Engineer: What surface of the target does the binder cover?

Analyst: A mostly helical face, with both nonpolar and charged side chains, on an HTH rpiR-type domain-containing protein from Hungatella. Every structure and binding outcome here comes from a model, not a measurement.

Engineer: The target sequence is: MNVIQIMEQKKTEFTPNDQLIYQKISKDPGKIVQMTTSALSDACGVSQPALTRFVKGLGYSRYQDFRADLIAWLAEQRTQQMPDCEHLEYFSVMNQLLREAEKILTDSYMRSLACYINQFNRVFTTGVSKSFQPASLLETLMMKTGRFFHAVPNDNISELSDSMMENDLLIVFSVSAKHSLLKSLSSSTGKIMLVTVTSSHPYQELIDRQVLLPYIPPTPEESAVSPVLFDMFVEILCRYLTH

The 94-residue minibinder starts as: SRLERALDRLVRADEDEAAALLAEFFDVALDEGPSPREAMKAYFALLYIFPPENSDRLLSALRAFIRKARRRGNRRAERLARRFYYYFASFRSS

Predicted complex (target, then binder):
């Protein structure tokens, strides 16, 4: 039984002093647990011995034991009213990632990227697994501009690599930059731009331009970084490519 | 659990014991890694023990715990403690 249930069970036996104390506690238990026994007895209009008798009548040896159970009950009630702590963690991580991305994706940096990309005749995009989504998004956003980018599935990358020329760019989205897809591009004459979160990877010599986005490691239960940050990058990049 | 027992001892502490039991509570939390729900319940219990007008002790203890978690390389405990710190600190601005 929790402390509230104990009081409800006993309240038919309350003295007039017990009733005054009970009414004060019931009105605002959160305030009550933060008061001294002296302040509480004064606020109730009872003596400190009357307060001691009240808590002993409930089965507590000391006021502090009663107060501890009331705090435990209050903490449980507020926990039930709050969003899941895991939910708060997600938004905290995403806000931090966005702040770090803002430091990297400056106006001058984005203008430099757009200038580089605009030098190429044909621009292809690809990505590994979930990272194909930002590659496809970039193709879609660029259709409105009259400058077409072409998202190419992984199955077709070998054929693309064989047919690329020096004026062609392939933009690769890859979180870890360790996937064998990058190895299969080693013979391409086209240029490779890598968008990744991984600064130390084995394919540095293949990469003609790299975009390094921020990464905050997930908990042990989360093995992958959300692709949302790559989609945000694509949206910003498209603005600079069209102006 | 050890964390629940440590919290219960802290909540029942006299003023003289509170600082030592707060340090013990954080040491147990470092070792056990509370669930998100356990962490939130501990947040609210600590808030009632250390009301906003007297929260400097709690914030100081949290800073000490963050340093200790960092020295041990326990990144999960460090992240959790930083979230506790910012959460409790936000009550002081209101």
């Amino acid at each position: 039984m929790n402390v509230i249930q104990i009081m409800e069970q006993k309240k038919t036996e309350f003295t007039p002093n017990d009733q005054l104390i009970y009414q004060k506690i019931s009105k605002d238990p959160g305030k009550i647990v933060q008061m001294t026994t002296s302040a509480l007895s004064d606020a109730c209009g009872v003596s400190q011995p009357a307060l001691t008798r009240f808590v002993k009548g409930l089965g507590y040896s000391r006021y502090q034991d009663f107060r501890a159970d009331l705090i435990a009950w209050l903490a449980e009630q507020r926990t039930q009213q709050m969003p899941d702590c895991e939910h708060l963690e997600y938004f905290s991580v995403m806000n931090q990632l966005l702040r770090e991305a803002e430091k990297i994706l400056t106006d001058s940096y984005m203008r430099s990227l757009a200038c580089y990309i605009n030098q190429f005749n044909r621009v292809f995009t690809t990505g590994v697994s979930k990272s194909f989504q930002p590659a496809s998004l970039l193709e879609t956003l660029m259709m409105k501009t009259g400058r077409f980018f072409h998202a190419v599935p992984n199955d077709n990358i070998s054929e693309l690599s064989d047919s690329m020329m020096e004026n062609d760019l392939l933009i690769v989205f890859s979180v870890s930059a360790k996937h064998s897809l990058l190895k299969s591009l080693s013979s391409s004459t086209g240029k490779i731009m890598l968008v990744t979160v991984t600064s130390s990877h084995p394919y540095q010599e293949l990469i003609d331009r790299q975009v390094l986005l921020p990464y905050i490691p997930p908990t042990p239960e989360e093995s992958a970084v959300s692709p949302v940050l790559f989609d945000m990058f694509v949206e910003i990049l498209c603005r600079y490519l069209t102006h | 659990s050890r964390l629940e027992r440590a919290l219960d001892r802290l909540v029942r502490a006299d003023e003289d014991e509170a600082a030592a039991l707060l340090a013990e509570f954080f040491d147990v939390a470092l070792d056990e890694g509370p669930s998100p729900r356990e962490a939130m319940k501990a947040y609210f219990a600590l808030l009632y023990i250390f009301p906003p007008e007297n929260s400097d002790r709690l914030l100081s203890a949290l800073r000490a715990f963050i340093r200790k978690a960092r020295r041990r390389g326990n990144r999960r405990a460090e992240r959790l403690a930083r979230r506790f710190y910012y959460y409790f600190a936000s009550f002081r601005s209101s």

How do they meet?

Analyst: Binder helix 3 lays F44 and Y48 against the target, while R37 and K41 pair with target E76. From helix 1, binder R12 pairs with target D65, and from helix 5, binder R83 pairs with target E89. Each mutant is compared with the parent sequence, meaning the best design so far.

Engineer: Does the F44G mutant bind more tightly than the parent sequence?

Analyst: No, predicted binding is weaker. Binder F44 rests against target A75, R78, T79 and M82, and with glycine there the model cannot place the binder reliably. Removing the side chain probably leaves a gap and loosens the helix.

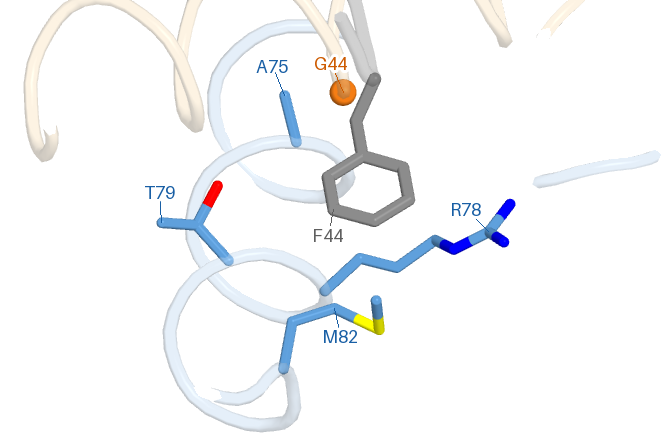
F44G is laid onto the earlier pose near target A75, R78, T79 and M82, with the old side chain gray, the new one orange and target residues blue. In every panel, a dashed line is a polar contact in that particular model; the discussion ignores those that don't recur across predictions.

Engineer: Could F44T/A45M/I49V/R83E give the binder a tighter hold?

Analyst: No, the predicted hold stays similar, so the parent sequence stands. Binder T44 keeps target A75 and R78 but loses T79 and M82, while the longer M45 settles against target I71, A72 and A75. Binder V49 still only grazes target R67, and E83 replaces a salt bridge to target E89 with a like charge. Gains and losses may cancel.

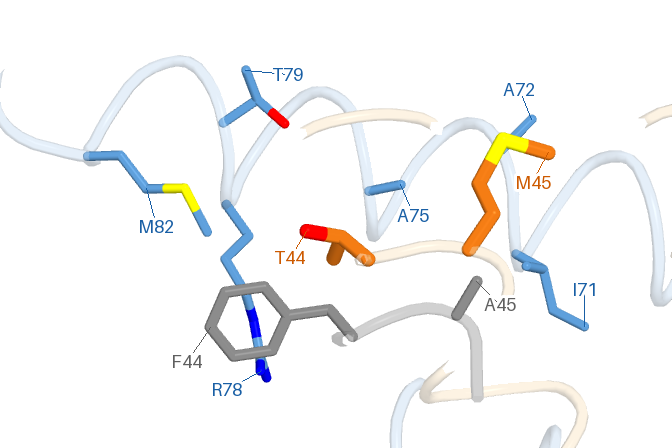
F44T and A45M appear with target I71, A72, A75, R78, T79 and M82.

Engineer: What does R12F/I49E/R76L/R83T do to complex formation?

Analyst: Complex formation is predicted to be strongly disfavoured, and no dependable pose emerges. The binder gives up the arginines that pair with target D65 and E89, whereas its I49 and R76 have little or no contact to lose. The missing salt bridges may matter, but no substitution is isolated.

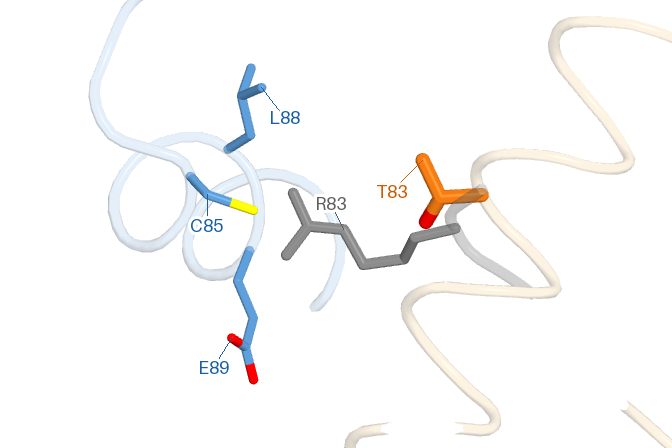
R83T is laid onto the earlier pose beside target C85, L88 and E89.

Engineer: Does Y48W bind the target more tightly?

Analyst: No, modelled binding is weaker. Binder Y48 nestles among target G30, V33, I71, L74 and R78, and the mutant's placement is uncertain. The site may suit a single ring and leave too little room for tryptophan's two.

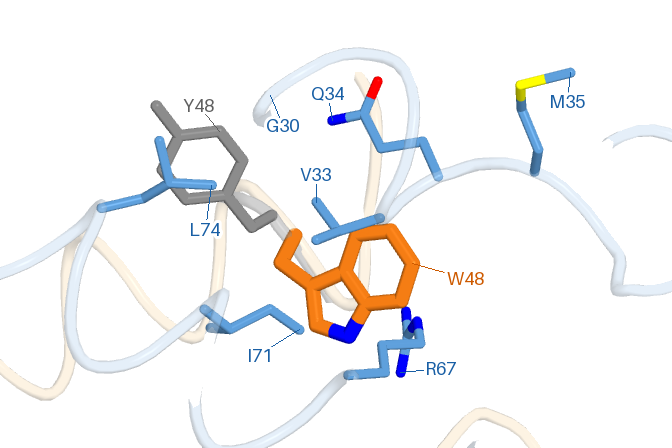
Y48W is overlaid on the earlier pose among target G30, V33, Q34, M35, R67, I71 and L74.

Engineer: Could Y87W tighten the hold?

Analyst: No, a looser hold is predicted. Binder Y87, on helix 5, only brushes target M82, yet with tryptophan the model finds no convincing arrangement. So faint a contact does not explain the loss.

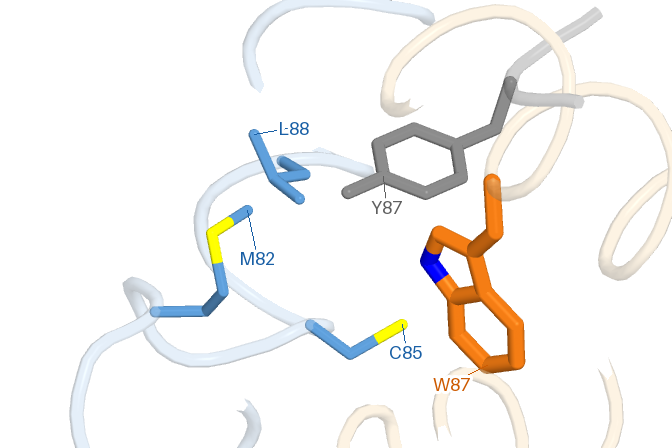
Y87W is laid onto the earlier pose near target M82, C85 and L88.

Engineer: How does L47V affect complex formation?

Analyst: It is predicted to leave it about the same, and is not kept. Binder L47 skims target Q34 and R78, while V47 makes a backbone hydrogen bond to Q34, and binder I66 and R82 reach target P218. These additions bring no evident advantage.

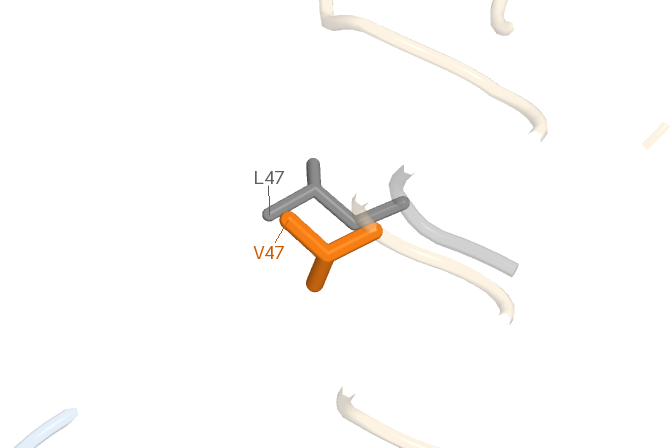
L47V is shown with the old binder laid onto the new pose and no target residue close enough to draw.

Engineer: Does F44V bind more tightly than the parent sequence?

Analyst: Yes, it is predicted to bind much more tightly, and it becomes the parent sequence. Valine keeps target A75 and R78, releases T79 and M82, and the binder shifts. Binder L47 now meets target R78 and makes a backbone hydrogen bond to Q34, and binder Y86 reaches target E89, though binder R37 and M40 each lose a contact.

A compact nonpolar side chain may permit better seating while filling space that glycine leaves empty. The similarly shaped threonine brought no predicted gain, but it is more polar and came with other substitutions.

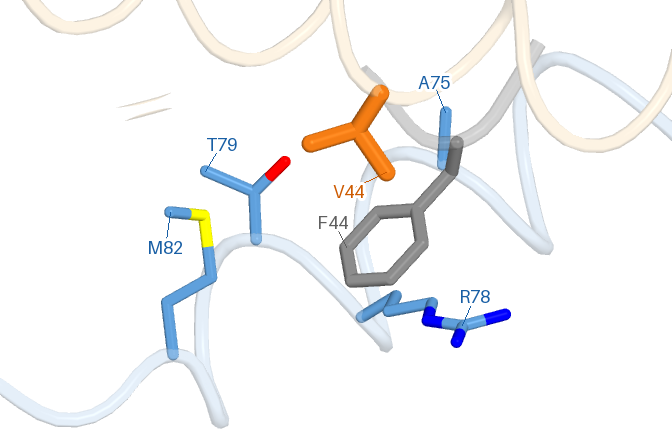
F44V is shown by target A75, R78, T79 and M82, with the old binder laid onto the new pose.

Engineer: Could D8F/I66F/R79W/R82Y strengthen the hold on the target?

Analyst: No, the predicted hold is far looser. Binder F8 gains target A68 and W79 gains target T219, but binder F66 loses target P217, and Y82 trades target P217, P218 and T219 for I216. The pose moves, undoing the packing of binder M40, L47 and Y86. The added rings may together unseat the binder.

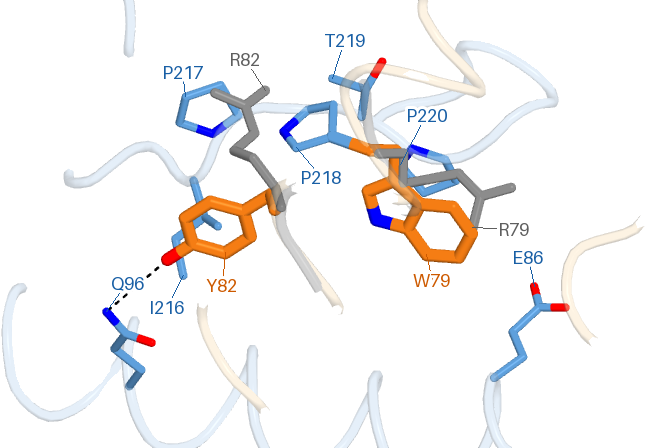
R82Y and R79W appear by target E86, Q96 and I216 through P220, with the old binder laid onto the new pose.

Engineer: What is the prediction for complex formation with R12E/R83N/Y86F/Y87K?

Analyst: It is expected to be strongly disfavoured, with no trustworthy pose. Binder E12 would put an acid where arginine pairs with target D65, and K87 a positive charge where tyrosine hydrogen-bonds to target R78. Either repulsion could contribute. Binder Y86 also loses its hydroxyl near target E89 and V93, while binder R83 has only faint contacts to lose.

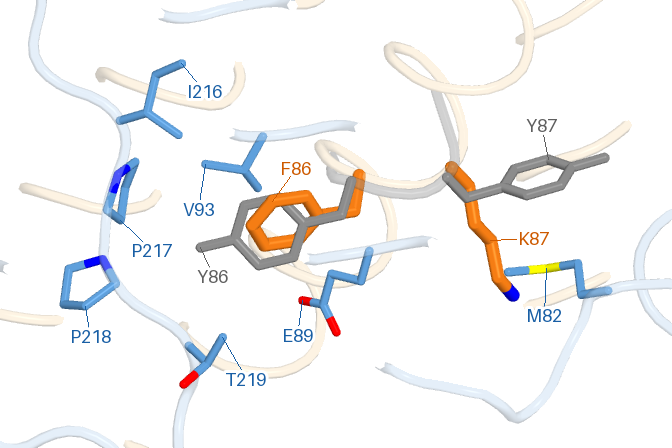
Y86F and Y87K are laid onto the earlier pose near target M82, E89, V93 and I216 through T219.

Engineer: Does A45G/P52A/R83F/S90F bind more tightly?

Analyst: No, computed binding is weaker. All four binder positions sit at the fringe, and none gains a firm contact. The pose shifts, and target R78 loses binder L47, Y87 and F91 while gaining binder F88. That exchange may be a poor one, though it cannot be traced to one substitution.

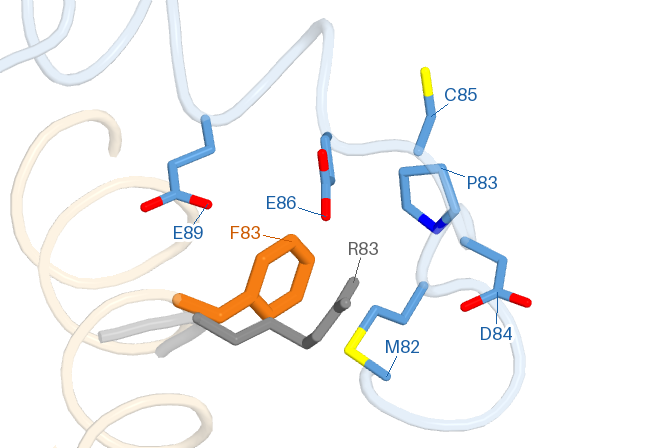
R83F appears with target M82, P83, D84, C85, E86 and E89.

Engineer: Could A89L give a tighter hold?

Analyst: No, the modelled hold stays similar, and the parent sequence remains. On binder helix 5, leucine reaches target Q96, which alanine only grazes, and binder Y87 replaces L47 in packing against target R78. Extra nonpolar bulk against a polar edge seems to add little.

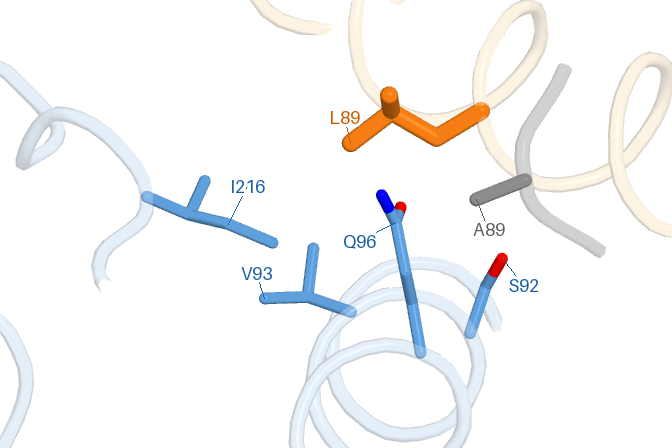
A89L is shown with target S92, V93, Q96 and I216.

Engineer: How does complex formation fare with Y87E?

Analyst: It is predicted to be strongly disfavoured. Binder Y87 hydrogen-bonds to target R78 and lies against M82, whereas the glutamate merely skims target S92. Binder L47 and Y48 also lose R78. An acid might seem a natural partner for that arginine, but no pair forms here.

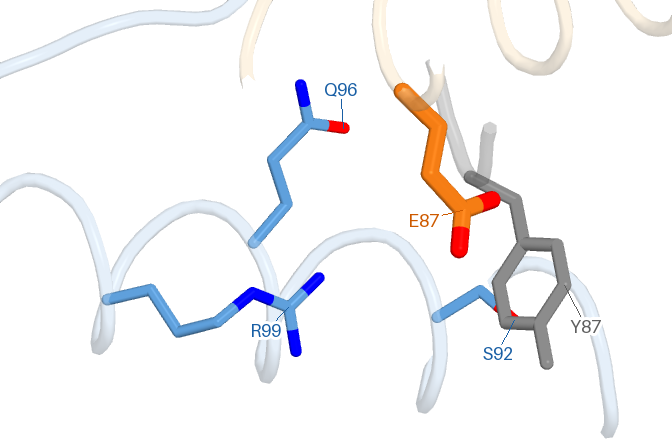
Y87E is shown near target S92, Q96 and R99, with the old binder laid onto the new pose.

Engineer: Does D8T/R12A/L59M/Y86T bind more tightly than the parent sequence?

Analyst: No, predicted binding is weaker. Binder A12 cannot pair with target D65, and T86 keeps just a trace of the tyrosine's packing against target E89 and V93. Binder positions 8 and 59 have little or no contact either way, so the two shortened side chains are the likelier causes.

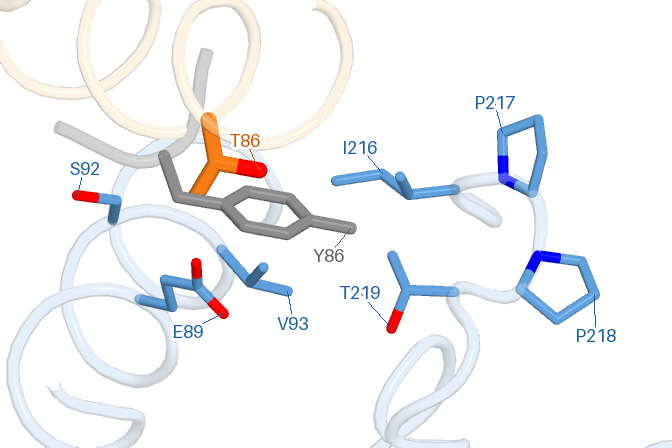
Y86T appears with target E89, S92, V93 and I216 through T219.

Engineer: Could R12P give the binder a firmer hold?

Analyst: No, a far looser hold is predicted, and the binder's position becomes uncertain. Proline ends the arginine's like-charge encounter with target R62, but also its salt bridge to target D65. Lacking a backbone NH, it may distort helix 1 as well.

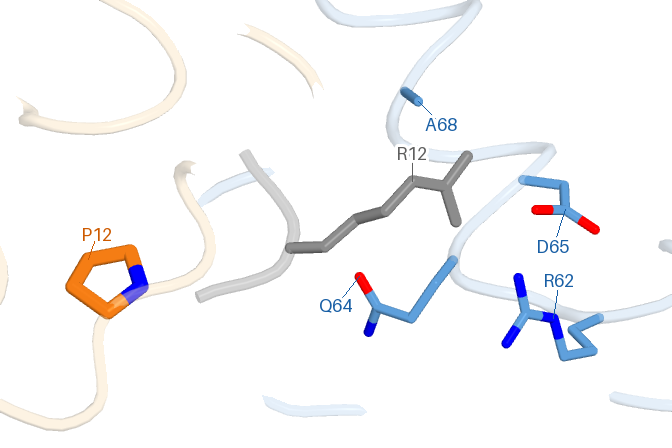
R12P is laid onto the earlier pose by target R62, Q64, D65 and A68.

Engineer: What does L10I/R12Y/R83A/Y87E do to complex formation?

Analyst: Complex formation is predicted to be favoured, and this becomes the parent sequence. Binder Y12 lies against target Q64 and A68 and hydrogen-bonds to D65, without bringing a positive charge near R62. Binder A83 meets target L88, E87 pairs with target R78 and touches M82, and binder I10 makes no lasting contact. As the pose shifts, binder R79, R82 and Y86 gain target E89, Q96 and F91 respectively, while binder Y48 loses some contacts.

Y87E alone was predicted to do much harm, so its salt bridge apparently depends on the accompanying changes. The credit belongs to the set.

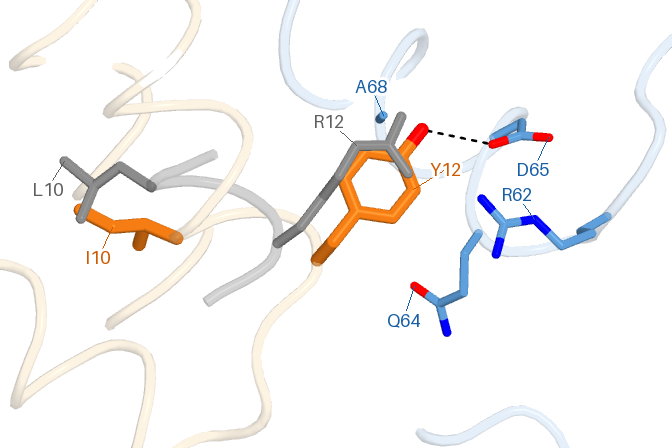
R12Y and L10I are shown with target R62, Q64, D65 and A68.

Engineer: Does M40Y/V44D/A45R/Y86W bind more tightly?

Analyst: No, modelled binding is much weaker, with no reliable placement. Binder D44 puts a charge where valine fits against target A75, R78 and M82. Larger side chains also replace binder M40 at target M82, binder A45 near target I71, and binder Y86 at target L88 and F91. Buried charge and crowding are both plausible causes.

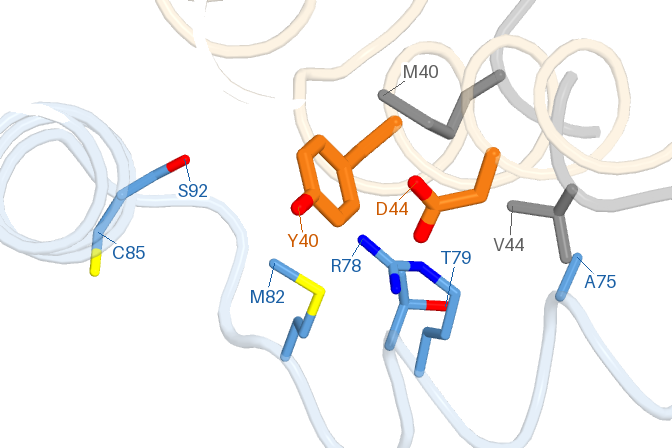
V44D and M40Y appear with target A75, R78, T79, M82, C85 and S92.

Engineer: Could Y85A tighten the hold?

Analyst: No, the predicted hold stays similar, so it is not carried forward. Binder Y85 only brushes target S92, and once the ring is gone, binder Y86 packs there. This ring seems dispensable at the interface.

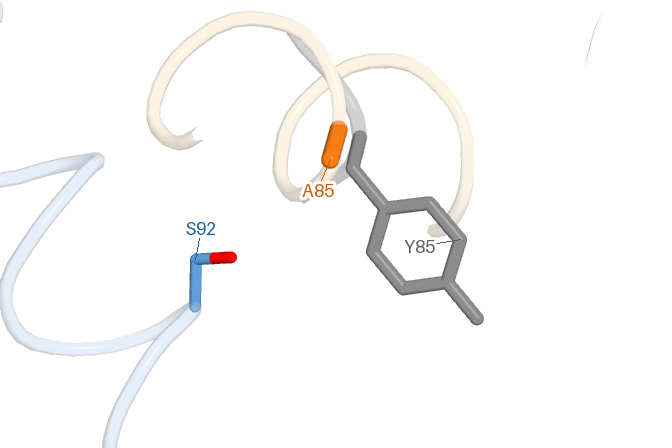
Y85A is shown beside target S92.

Engineer: What is the outcome of K41T for complex formation?

Analyst: It is predicted to be strongly disfavoured, and the model settles on no clear pose. Binder K41 lays its long chain against target A75 and E76 and forms a salt bridge with E76. Short, neutral threonine probably supplies neither the reach nor the charge.

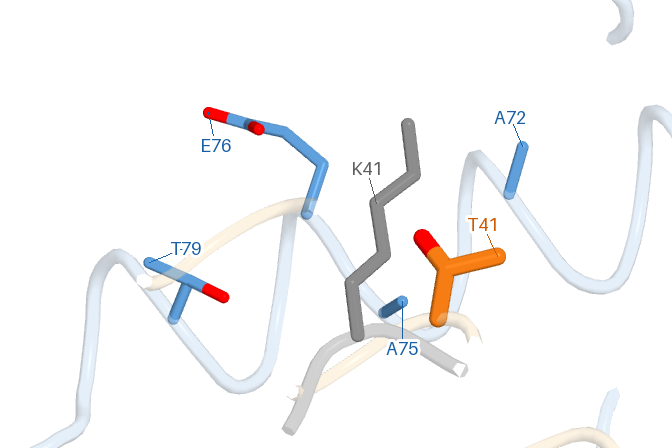
K41T appears with target A72, A75, E76 and T79.

Engineer: Which design comes out best overall?

Analyst: The one carrying L10I/R12Y/F44V/R83A/Y87E. It is predicted to bind far better than the starting design, and its interface is modelled with confidence. Its sequence is: SRLERALDRIVYADEDEAAALLAEFFDVALDEGPSPREAMKAYVALLYIFPPENSDRLLSALRAFIRKARRRGNRRAERLARAFYYEFASFRSS

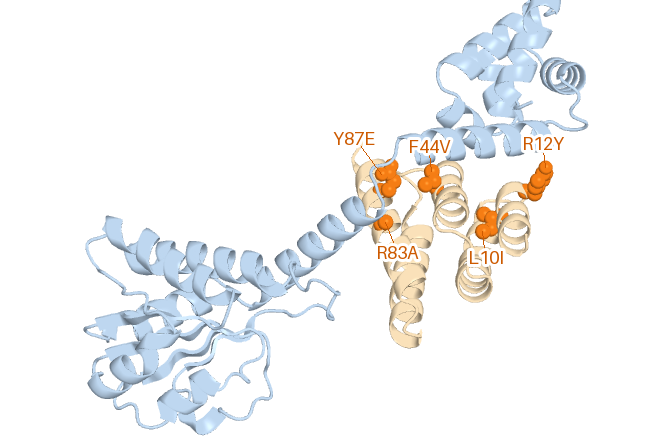
The whole final complex shows the target in pale blue, the binder in pale orange and side chains that differ from the start as orange spheres.

Engineer: So what does this target want from a binder?

Analyst: On binder helix 3, the predictions favour a compact nonpolar residue at 44 against target A75, R78 and M82, a long positive one at 41 for target E76, and tyrosine over tryptophan at 48, by target G30, L74 and R78.

On either side, they favour a combination: binder Y12 hydrogen-bonding to target D65, a small residue at binder 83 against target L88, and binder E87 paired with target R78. In that pose, binder Y86 covers target L88 and F91.

They argue against glycine at binder 44, and less directly aspartate there, as well as proline at 12, threonine at 41, tryptophan at 87, and glutamate at 87 without its companion substitutions. Adding bulk at the fringe brings no predicted gain.